Interviewer: The target is an AsnC family transcriptional regulator from a Nitrososphaeria archaeon: MENIAGLNVDTLDVKIIEALQENTRATCKSIAKKVGSSDRTIARRIKRMEQAGIIRGYRVEVDKELVKTGLLKIAPQMISEDVIETSPAEWDSIASSIKDIFGVAGSVILFNMGEAIGRCYGRHLIGSNKTKDEQILNFAQIFQARGWGELTYNQIDYEKGTGRVTISKMPFKHQITENLVRGIFCGGLEEISSKKVLVKKVEGQESATDVQKFLFEIGG

The starting minibinder is: GRRRRRRRLRRLFDVLDRLAERYNFSPDDYRRLADAIEAAADSADPDSPLGEPFYRRLARRLRRRR

This is the structural model for those sequences.
């Protein structure tokens, strides 16, 4: 079985997803025909991908004018287009507003706002049948999918619960916004682990606006 | 002045309410944020137009939110 992009999917899973993207109403029999498999195998793969959050749901494209009426209720989805609605520019605007209101204390406020956001993502991961280590790794994929930068773990010690993380290619213009990102990482890990998490910025030559490094420790 | 503070406070709560709905903030999330704001109040410049009373009022509003 091949893992693609660090996710637990293989080539068959990708073909199934593509078939569903072409027609979300495709039957397992029709997909099985296209990919050379059985409808039982297709059904099992789809169910697994749904339970794992790889398939986050199915969308109906709707006329924009009908959406604008406000008559449609859309169930909240953690994995919906939340990242798109909260663009990097919007995050920078929020961070700038917090700094304008609180001055230097804005860093702590942004960190705490981030923790709340991170806890939200963590709560959705706890319901999976994955190990805590897998959940920590999957949080990195979710983090990147939301557009906050590329998150790379370095030197993870799963037994001690310590490690280093590098977040690169951050799209933010304001350095204070890094406090929000640090908070999201910290809050997510706290929720996943059910333990206190310490996250410290690594001091040194890392002054580039789009790269940050943090040390983390899970547990007390 | 005072009108500028009220506008900034309204904008802040509009943003916070949107984030709280989107990210399903719990009462504990609001409490922690209020605690952080009160800690900032303890270090606030007393002569600042956004001094200690403003921070404490903001923290009280946050503790009441759902």
């Amino acid at each position: 079985m091949e893992n693609i992009a660090g996710l637990n999917v293989d080539t068959l899973d990708v073909k199934i997803i593509e078939a569903l993207q072409e027609n979300t109403r495709a039957t397992c029999k029709s997909i099985a025909k296209k990919v050379g498999s059985s409808d039982r195998t297709i059904a099992r793969r789809i169910k697994r991908m749904e339970q794992a959050g790889i398939i986050r749901g199915y969308r109906v494209e709707v006329d924009k004018e009908l959406v604008k009426t406000g008559l449609l209720k859309i169930a909240p989805q953690m994995i919906s287009e939340d990242v798109i609605e909260t663009s990097p520019a919007e995050w920078d605007s929020i961070a700038s507003s917090i700094k304008d209101i609180f001055g230097v204390a804005g860093s702590v406020i942004l960190f705490n706002m981030g923790e709340a956001i991170g806890r939200c993502y963590g709560r959705h991961l706890i319901g999976s049948n994955k190990t805590k280590d897998e959940q920590i790794l999957n949080f990195a994929q979710i983090f990147q999918a939301r557009g906050w930068g590329e998150l790379t773990y370095n030197q993870i010690d799963y037994e001690k619960g310590t490690g280093r993380v590098t977040i690169s290619k951050m799209p933010f213009k304001h350095q204070i916004t890094e406090n929000l990102v640090r908070g999201i990482f910290c809050g997510g890990l706290e929720e996943i682990s059910s333990k206190k998490v310490l996250v410290k910025k690594v001091e040194g030559q890392e002054s580039a606006t789009d790269v940050q490094k943090f040390l983390f420790e899970i547990g007390g | 002045g005072r009108r500028r503070r009220r506008r900034r406070l309204r904008r802040l709560f509009d943003v916070l309410d949107r984030l709280a709905e989107r990210y399903n903030f719990s009462p504990d999330d609001y409490r922690r944020l209020a605690d952080a704001i009160e800690a900032a109040a303890d270090s606030a410049d007393p002569d600042s137009p956004l001094g200690e009373p403003f921070y404490r009022r903001l923290a009280r509003r946050l503790r009441r939110r759902r």

Designer: Every structure and outcome here is a computed prediction, untested by experiment.

Interviewer: Which way does p.Leu16Ile+p.Arg22Ala shift affinity?

Designer: Neither way; predicted affinity is about unchanged, so the start remains the running best. In the binder's first helix, branched Ile16 loses leucine's contact with target Met113. Ala22 trades a salt bridge to target Glu85 for packing against Ile84. Neither old contact seems essential.

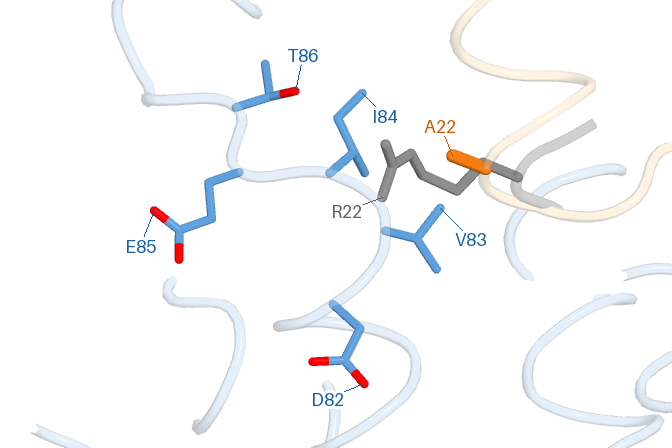
Binder p.Arg22Ala near target Ile84 and Glu85, with the old side chain gray, the new orange and target residues blue. Each close-up shows one of several predicted models, with close polar atoms joined by dashes; the text counts only contacts that most of the models share.

Interviewer: Does binding rise after p.Leu19Met+p.Phe25Met?

Designer: No, predicted binding falls sharply, with no dependable pose. Leu19 in the first helix rests on target Trp91, and Phe25 in the following loop covers target Ala116 and Ile117. Flexible methionines may fill these hydrophobic sites less well.

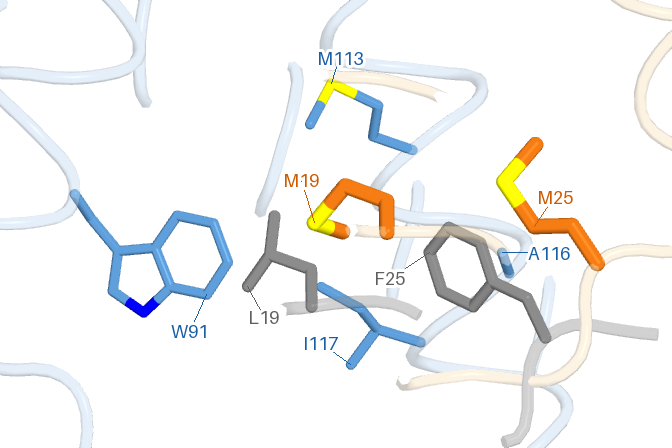
Binder p.Leu19Met+p.Phe25Met near target Trp91, Ala116 and Ile117.

Interviewer: Does p.Arg32Trp+p.Tyr55Phe compromise recognition?

Designer: Yes, severely in the prediction, which cannot place the binder reliably. Tryptophan removes a like-charge pairing with target Arg119 but adds bulk to the second helix. Position 55, against target Phe102 in the original, loses its hydroxyl. Either could be responsible.

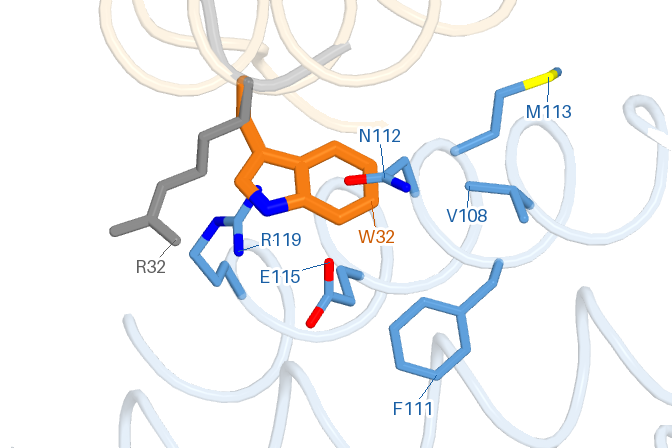
Binder p.Arg32Trp overlaid on the earlier pose, near target Asn112 and Arg119.

Interviewer: I need a binder at least as good as the running best. Does p.Leu12Met+p.Arg22His clear that bar?

Designer: No, it is predicted to fall short. Met12 in the first helix keeps target Ile101 and Phe102 and also reaches Ile98, while His22 loses the bridge to target Glu85. The design with Ala22 tolerates that loss, so it is an incomplete explanation.

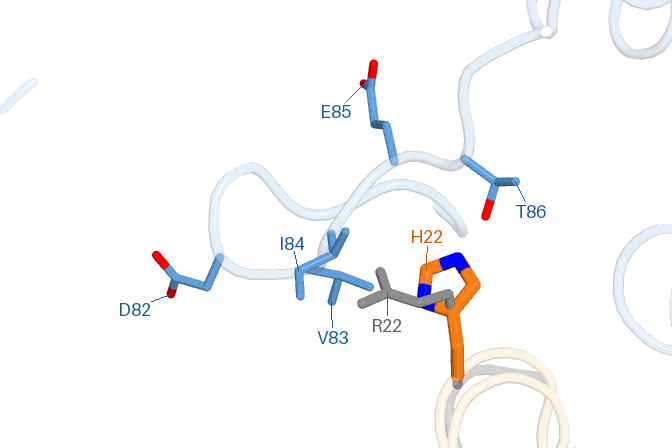
Binder p.Arg22His near target Ile84 and Glu85.

Interviewer: Would p.Tyr23Phe+p.Tyr55Glu tighten or loosen the grip?

Designer: Neither, by prediction, so the running best stays. Phe23, ending the first helix, loses target Trp91 but keeps Ile117, Cys120 and Tyr121. Glu55 in the third helix leaves target Phe102, while binder Leu9 picks up that residue and Ile101, perhaps compensating.

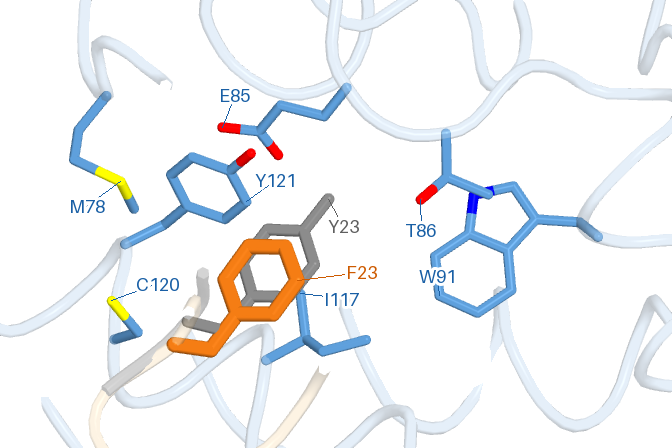
Binder p.Tyr23Phe near target Trp91, Ile117, Cys120 and Tyr121.

Interviewer: Where does p.Phe25Lys+p.Leu50Ala send affinity?

Designer: Steeply downward in the prediction, with the pose uncertain. Lysine brings charge to the position facing target Ala116 and Ile117, and alanine trims a loop leucine that touches target Ile101. Both plausibly sacrifice hydrophobic packing.

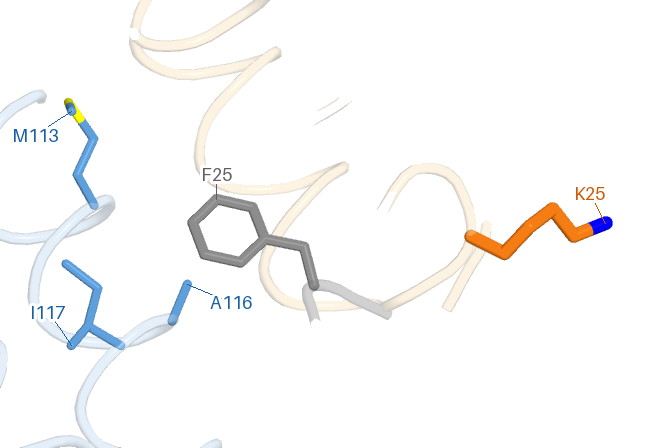
Binder p.Phe25Lys overlaid on the earlier pose, near target Ala116 and Ile117.

Interviewer: Does binding increase with p.Asn24Ala+p.Phe25Leu?

Designer: No, computed binding drops heavily and no convincing complex emerges. Binder Asn24 hydrogen-bonds to target Arg123 through its backbone, which alanine could also do, though asparagine may favor the loop's shape. Leu25 stays hydrophobic but offers no flat ring to target Ala116.

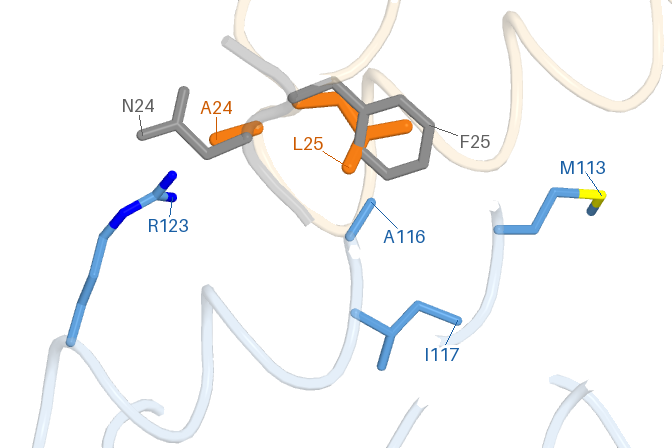
Binder p.Asn24Ala+p.Phe25Leu near target Ala116, Ile117 and Arg123.

Interviewer: Does p.Leu12Ser+p.Ala36Leu impair recognition?

Designer: Yes, predicted recognition is badly compromised, leaving the pose unresolved. Polar serine replaces a leucine lying on target Ile101 and Phe102. In the second helix, Ala36 already touches target Asn112, so leucine may crowd it.

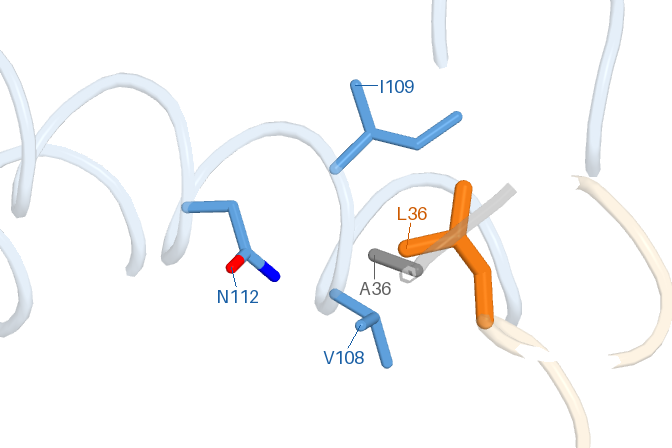
Binder p.Ala36Leu near target Val108, Ile109 and Asn112.

Interviewer: Is p.Asn24Trp+p.Phe25Ile at least as good as the running best?

Designer: No, it is predicted to fall far short, without a trustworthy pose. Bulky Trp24 may distort the loop that meets target Arg123. Ile25 again removes the ring over target Ala116 and Ile117, a recurring suspect, though never changed alone.

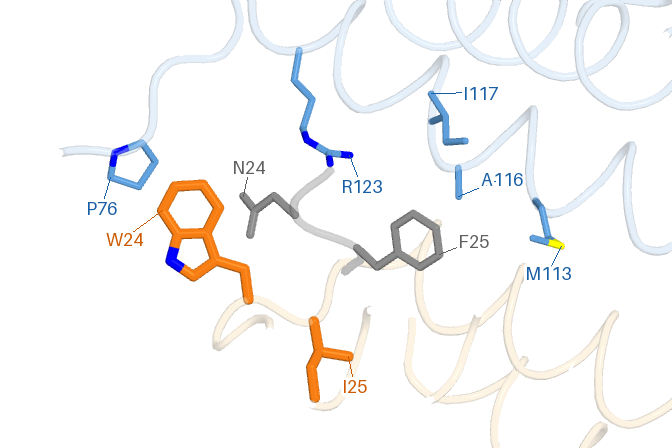
Binder p.Asn24Trp+p.Phe25Ile overlaid on the earlier pose, near target Ala116, Ile117 and Arg123.

Interviewer: Would p.Arg18His+p.Tyr23His tighten or loosen the hold?

Designer: Loosen it greatly, the prediction says. His18 in the first helix loses the salt bridge to target Glu90. His23 keeps the same target contacts as Phe23, so the difference may lie in its smaller, more polar ring or the lost bridge.

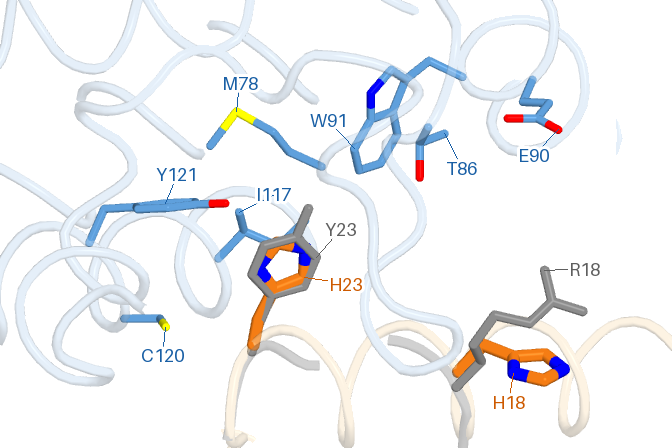
Binder p.Arg18His+p.Tyr23His near target Glu90, Trp91 and Tyr121.

Interviewer: Which direction does affinity take with p.Tyr23Ser+p.Leu50Tyr?

Designer: Far downward, as modelled, with no reliable placement. Serine probably leaves a gap where tyrosine meets target Trp91, Ile117, Cys120 and Tyr121. Tyr50 may also be too large beside target Ile101.

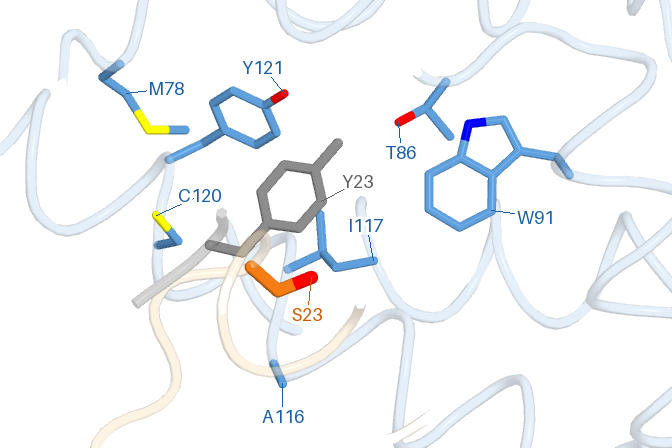
Binder p.Tyr23Ser overlaid on the earlier pose, near target Trp91, Ile117 and Tyr121.

Interviewer: Does binding rise after p.Phe25Trp+p.Ser26Thr?

Designer: Yes, predicted binding rises, making this the running best. Trp25 keeps target Ala116 and trades Ile117 for Met113. Its loop neighbor Thr26 just grazes target Arg123, where serine makes no lasting contact. The broader ring may cover the target helix better, but the credit belongs to the pair.

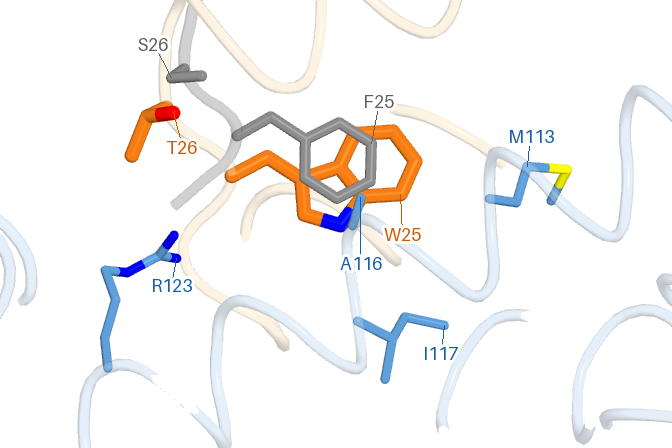
Binder p.Phe25Trp+p.Ser26Thr near target Met113, Ala116 and Arg123.

Interviewer: On that background, does p.Leu19Tyr+p.Asp29Glu compromise recognition?

Designer: Yes, strongly in the prediction, and the pose becomes doubtful. Leu19 now sits against target Trp91 and Ile94, where tyrosine may not fit. Asp29 in the second helix bridges target Arg119 and Arg123; glutamate keeps the charge, but its length may misplace it.

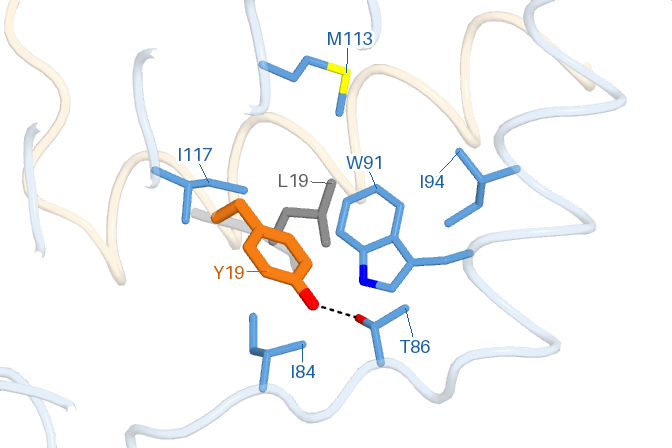
Binder p.Leu19Tyr near target Trp91 and Ile94.

Interviewer: Does p.Leu12Ala+p.Phe54Glu at least match the running best?

Designer: Yes, it is predicted to surpass it and becomes the running best. Ala12 keeps target Ile101 but loses Phe102, and Glu54 in the third helix gives up phenylalanine's contact with Ile101. Binder Arg11 and Pro49 now touch Ile101 instead. Removing bulk may let the binder settle differently, though the contacts alone don't explain the gain.

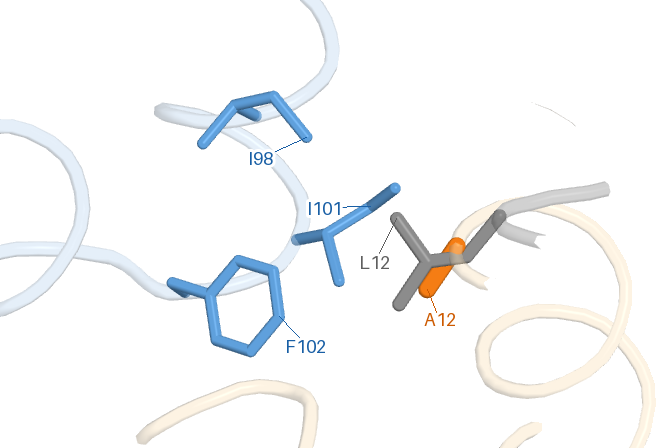
Binder p.Leu12Ala near target Ile101 and Phe102.

Interviewer: Would p.Asp29Trp+p.Tyr55Met tighten or loosen the grip?

Designer: Loosen it drastically, by prediction, with no credible pose. Trp29 cannot form salt bridges to target Arg119 and Arg123. Met55 lacks the ring that rests on target Phe102 and the hydroxyl that bonds to its backbone. Since an earlier design tolerates Glu55, I suspect position 29 more.

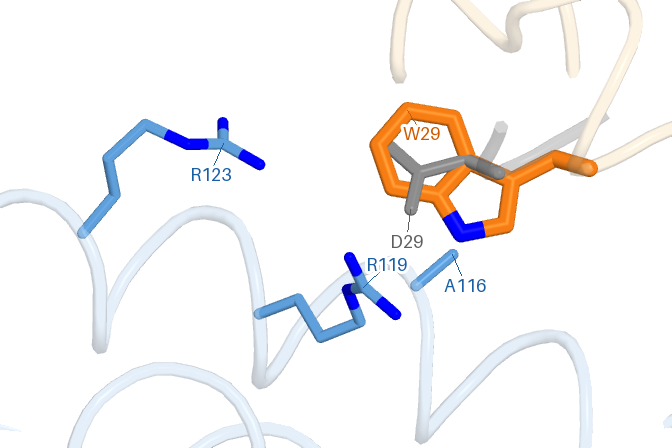
Binder p.Asp29Trp near target Ala116, Arg119 and Arg123.

Interviewer: Which way does p.Leu16Glu+p.Asn24Tyr move affinity?

Designer: Sharply downward in the prediction, which finds no dependable pose. Glutamate puts charge where leucine meets hydrophobic target Met113, probably harder to accommodate than isoleucine. Tyrosine may crowd the spot where binder Asn24 touches target Lys68 and bonds to Arg123.

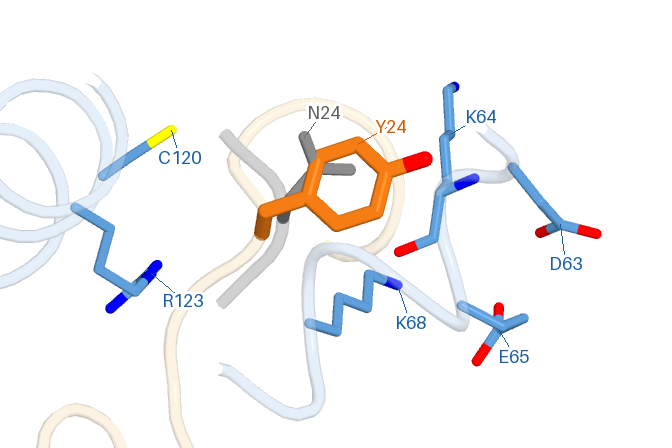
Binder p.Asn24Tyr overlaid on the earlier pose, near target Lys68 and Arg123.

Interviewer: Does binding increase with p.Leu33Phe+p.Arg66Tyr?

Designer: No, predicted binding falls a long way, and the binder shifts. In the second helix, Phe33 meets target Ile109 instead of Asn112 and Met113, while binder Leu16 and Leu19 lose target Met113 and Trp91 respectively. Position 66 has no lasting target contact either way, so the ring at 33 is the likelier cause.

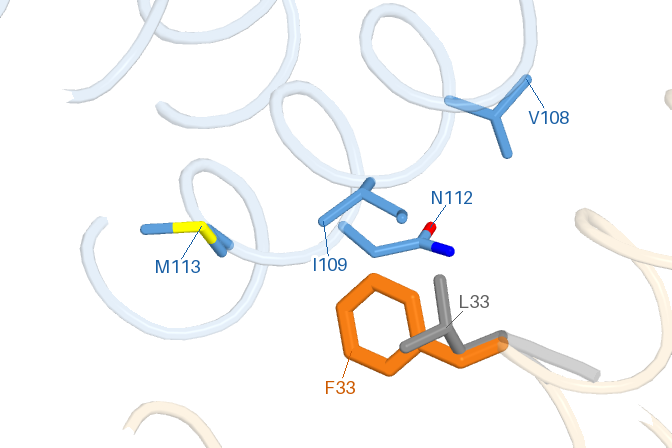
Binder p.Leu33Phe near target Ile109, Asn112 and Met113, with the old binder overlaid on the new pose.

Interviewer: Does p.Trp25Phe+p.Leu50Phe impair recognition?

Designer: Yes, predicted recognition suffers. Phe25 still touches target Ala116, and Phe50 keeps target Ile101 and Phe102. However, binder Tyr23, Leu33 and Pro49 lose target Cys120, Asn112 and Ile101 respectively, suggesting that the changed sizes disturb the wider fit.

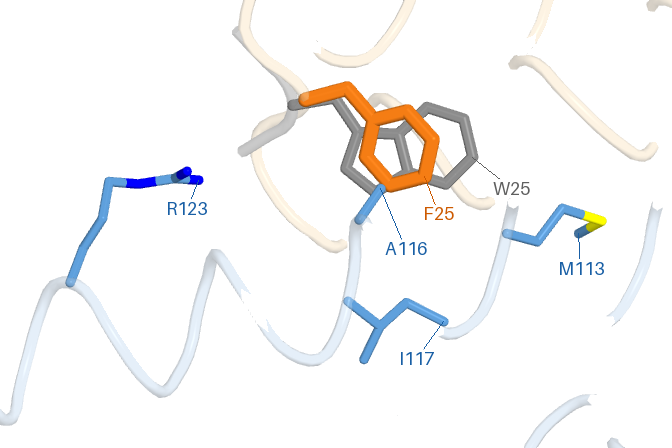
Binder p.Trp25Phe near target Met113 and Ala116.

Interviewer: Which design is best overall?

Designer: The one carrying p.Leu12Ala+p.Phe25Trp+p.Ser26Thr+p.Phe54Glu, predicted to be far better than the start, with a confidently modelled interface: GRRRRRRRLRRAFDVLDRLAERYNWTPDDYRRLADAIEAAADSADPDSPLGEPEYRRLARRLRRRR

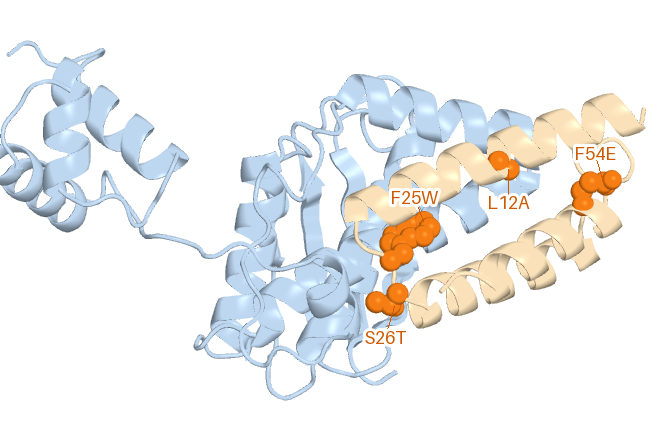
The final complex, with the target pale blue, the binder pale orange and side chains changed from the start as orange spheres.

Interviewer: What does this target want from a binder?

Designer: The predictions favor aromatic rings at binder positions 23 and 25: tyrosine or phenylalanine against target Ile117, Cys120 and Tyr121, and tryptophan over Ala116, paired with Thr26. They favor keeping leucines at 19, against target Trp91 and Ile94, and at 33, against Asn112 and Met113. Binder Asn24 and Asp29 suit the area around target Arg123, with the aspartate also bridging Arg119. Near target Ile101 and Phe102, they favor Leu50 alongside the combination of Ala12 and Glu54.

Because substitutions come in pairs, individual blame is tentative. Still, the predictions argue against small or very polar side chains at 23, non-aromatic ones at 25, charge at 16, and added bulk at 19, 24, 29, 33, 36 or 50.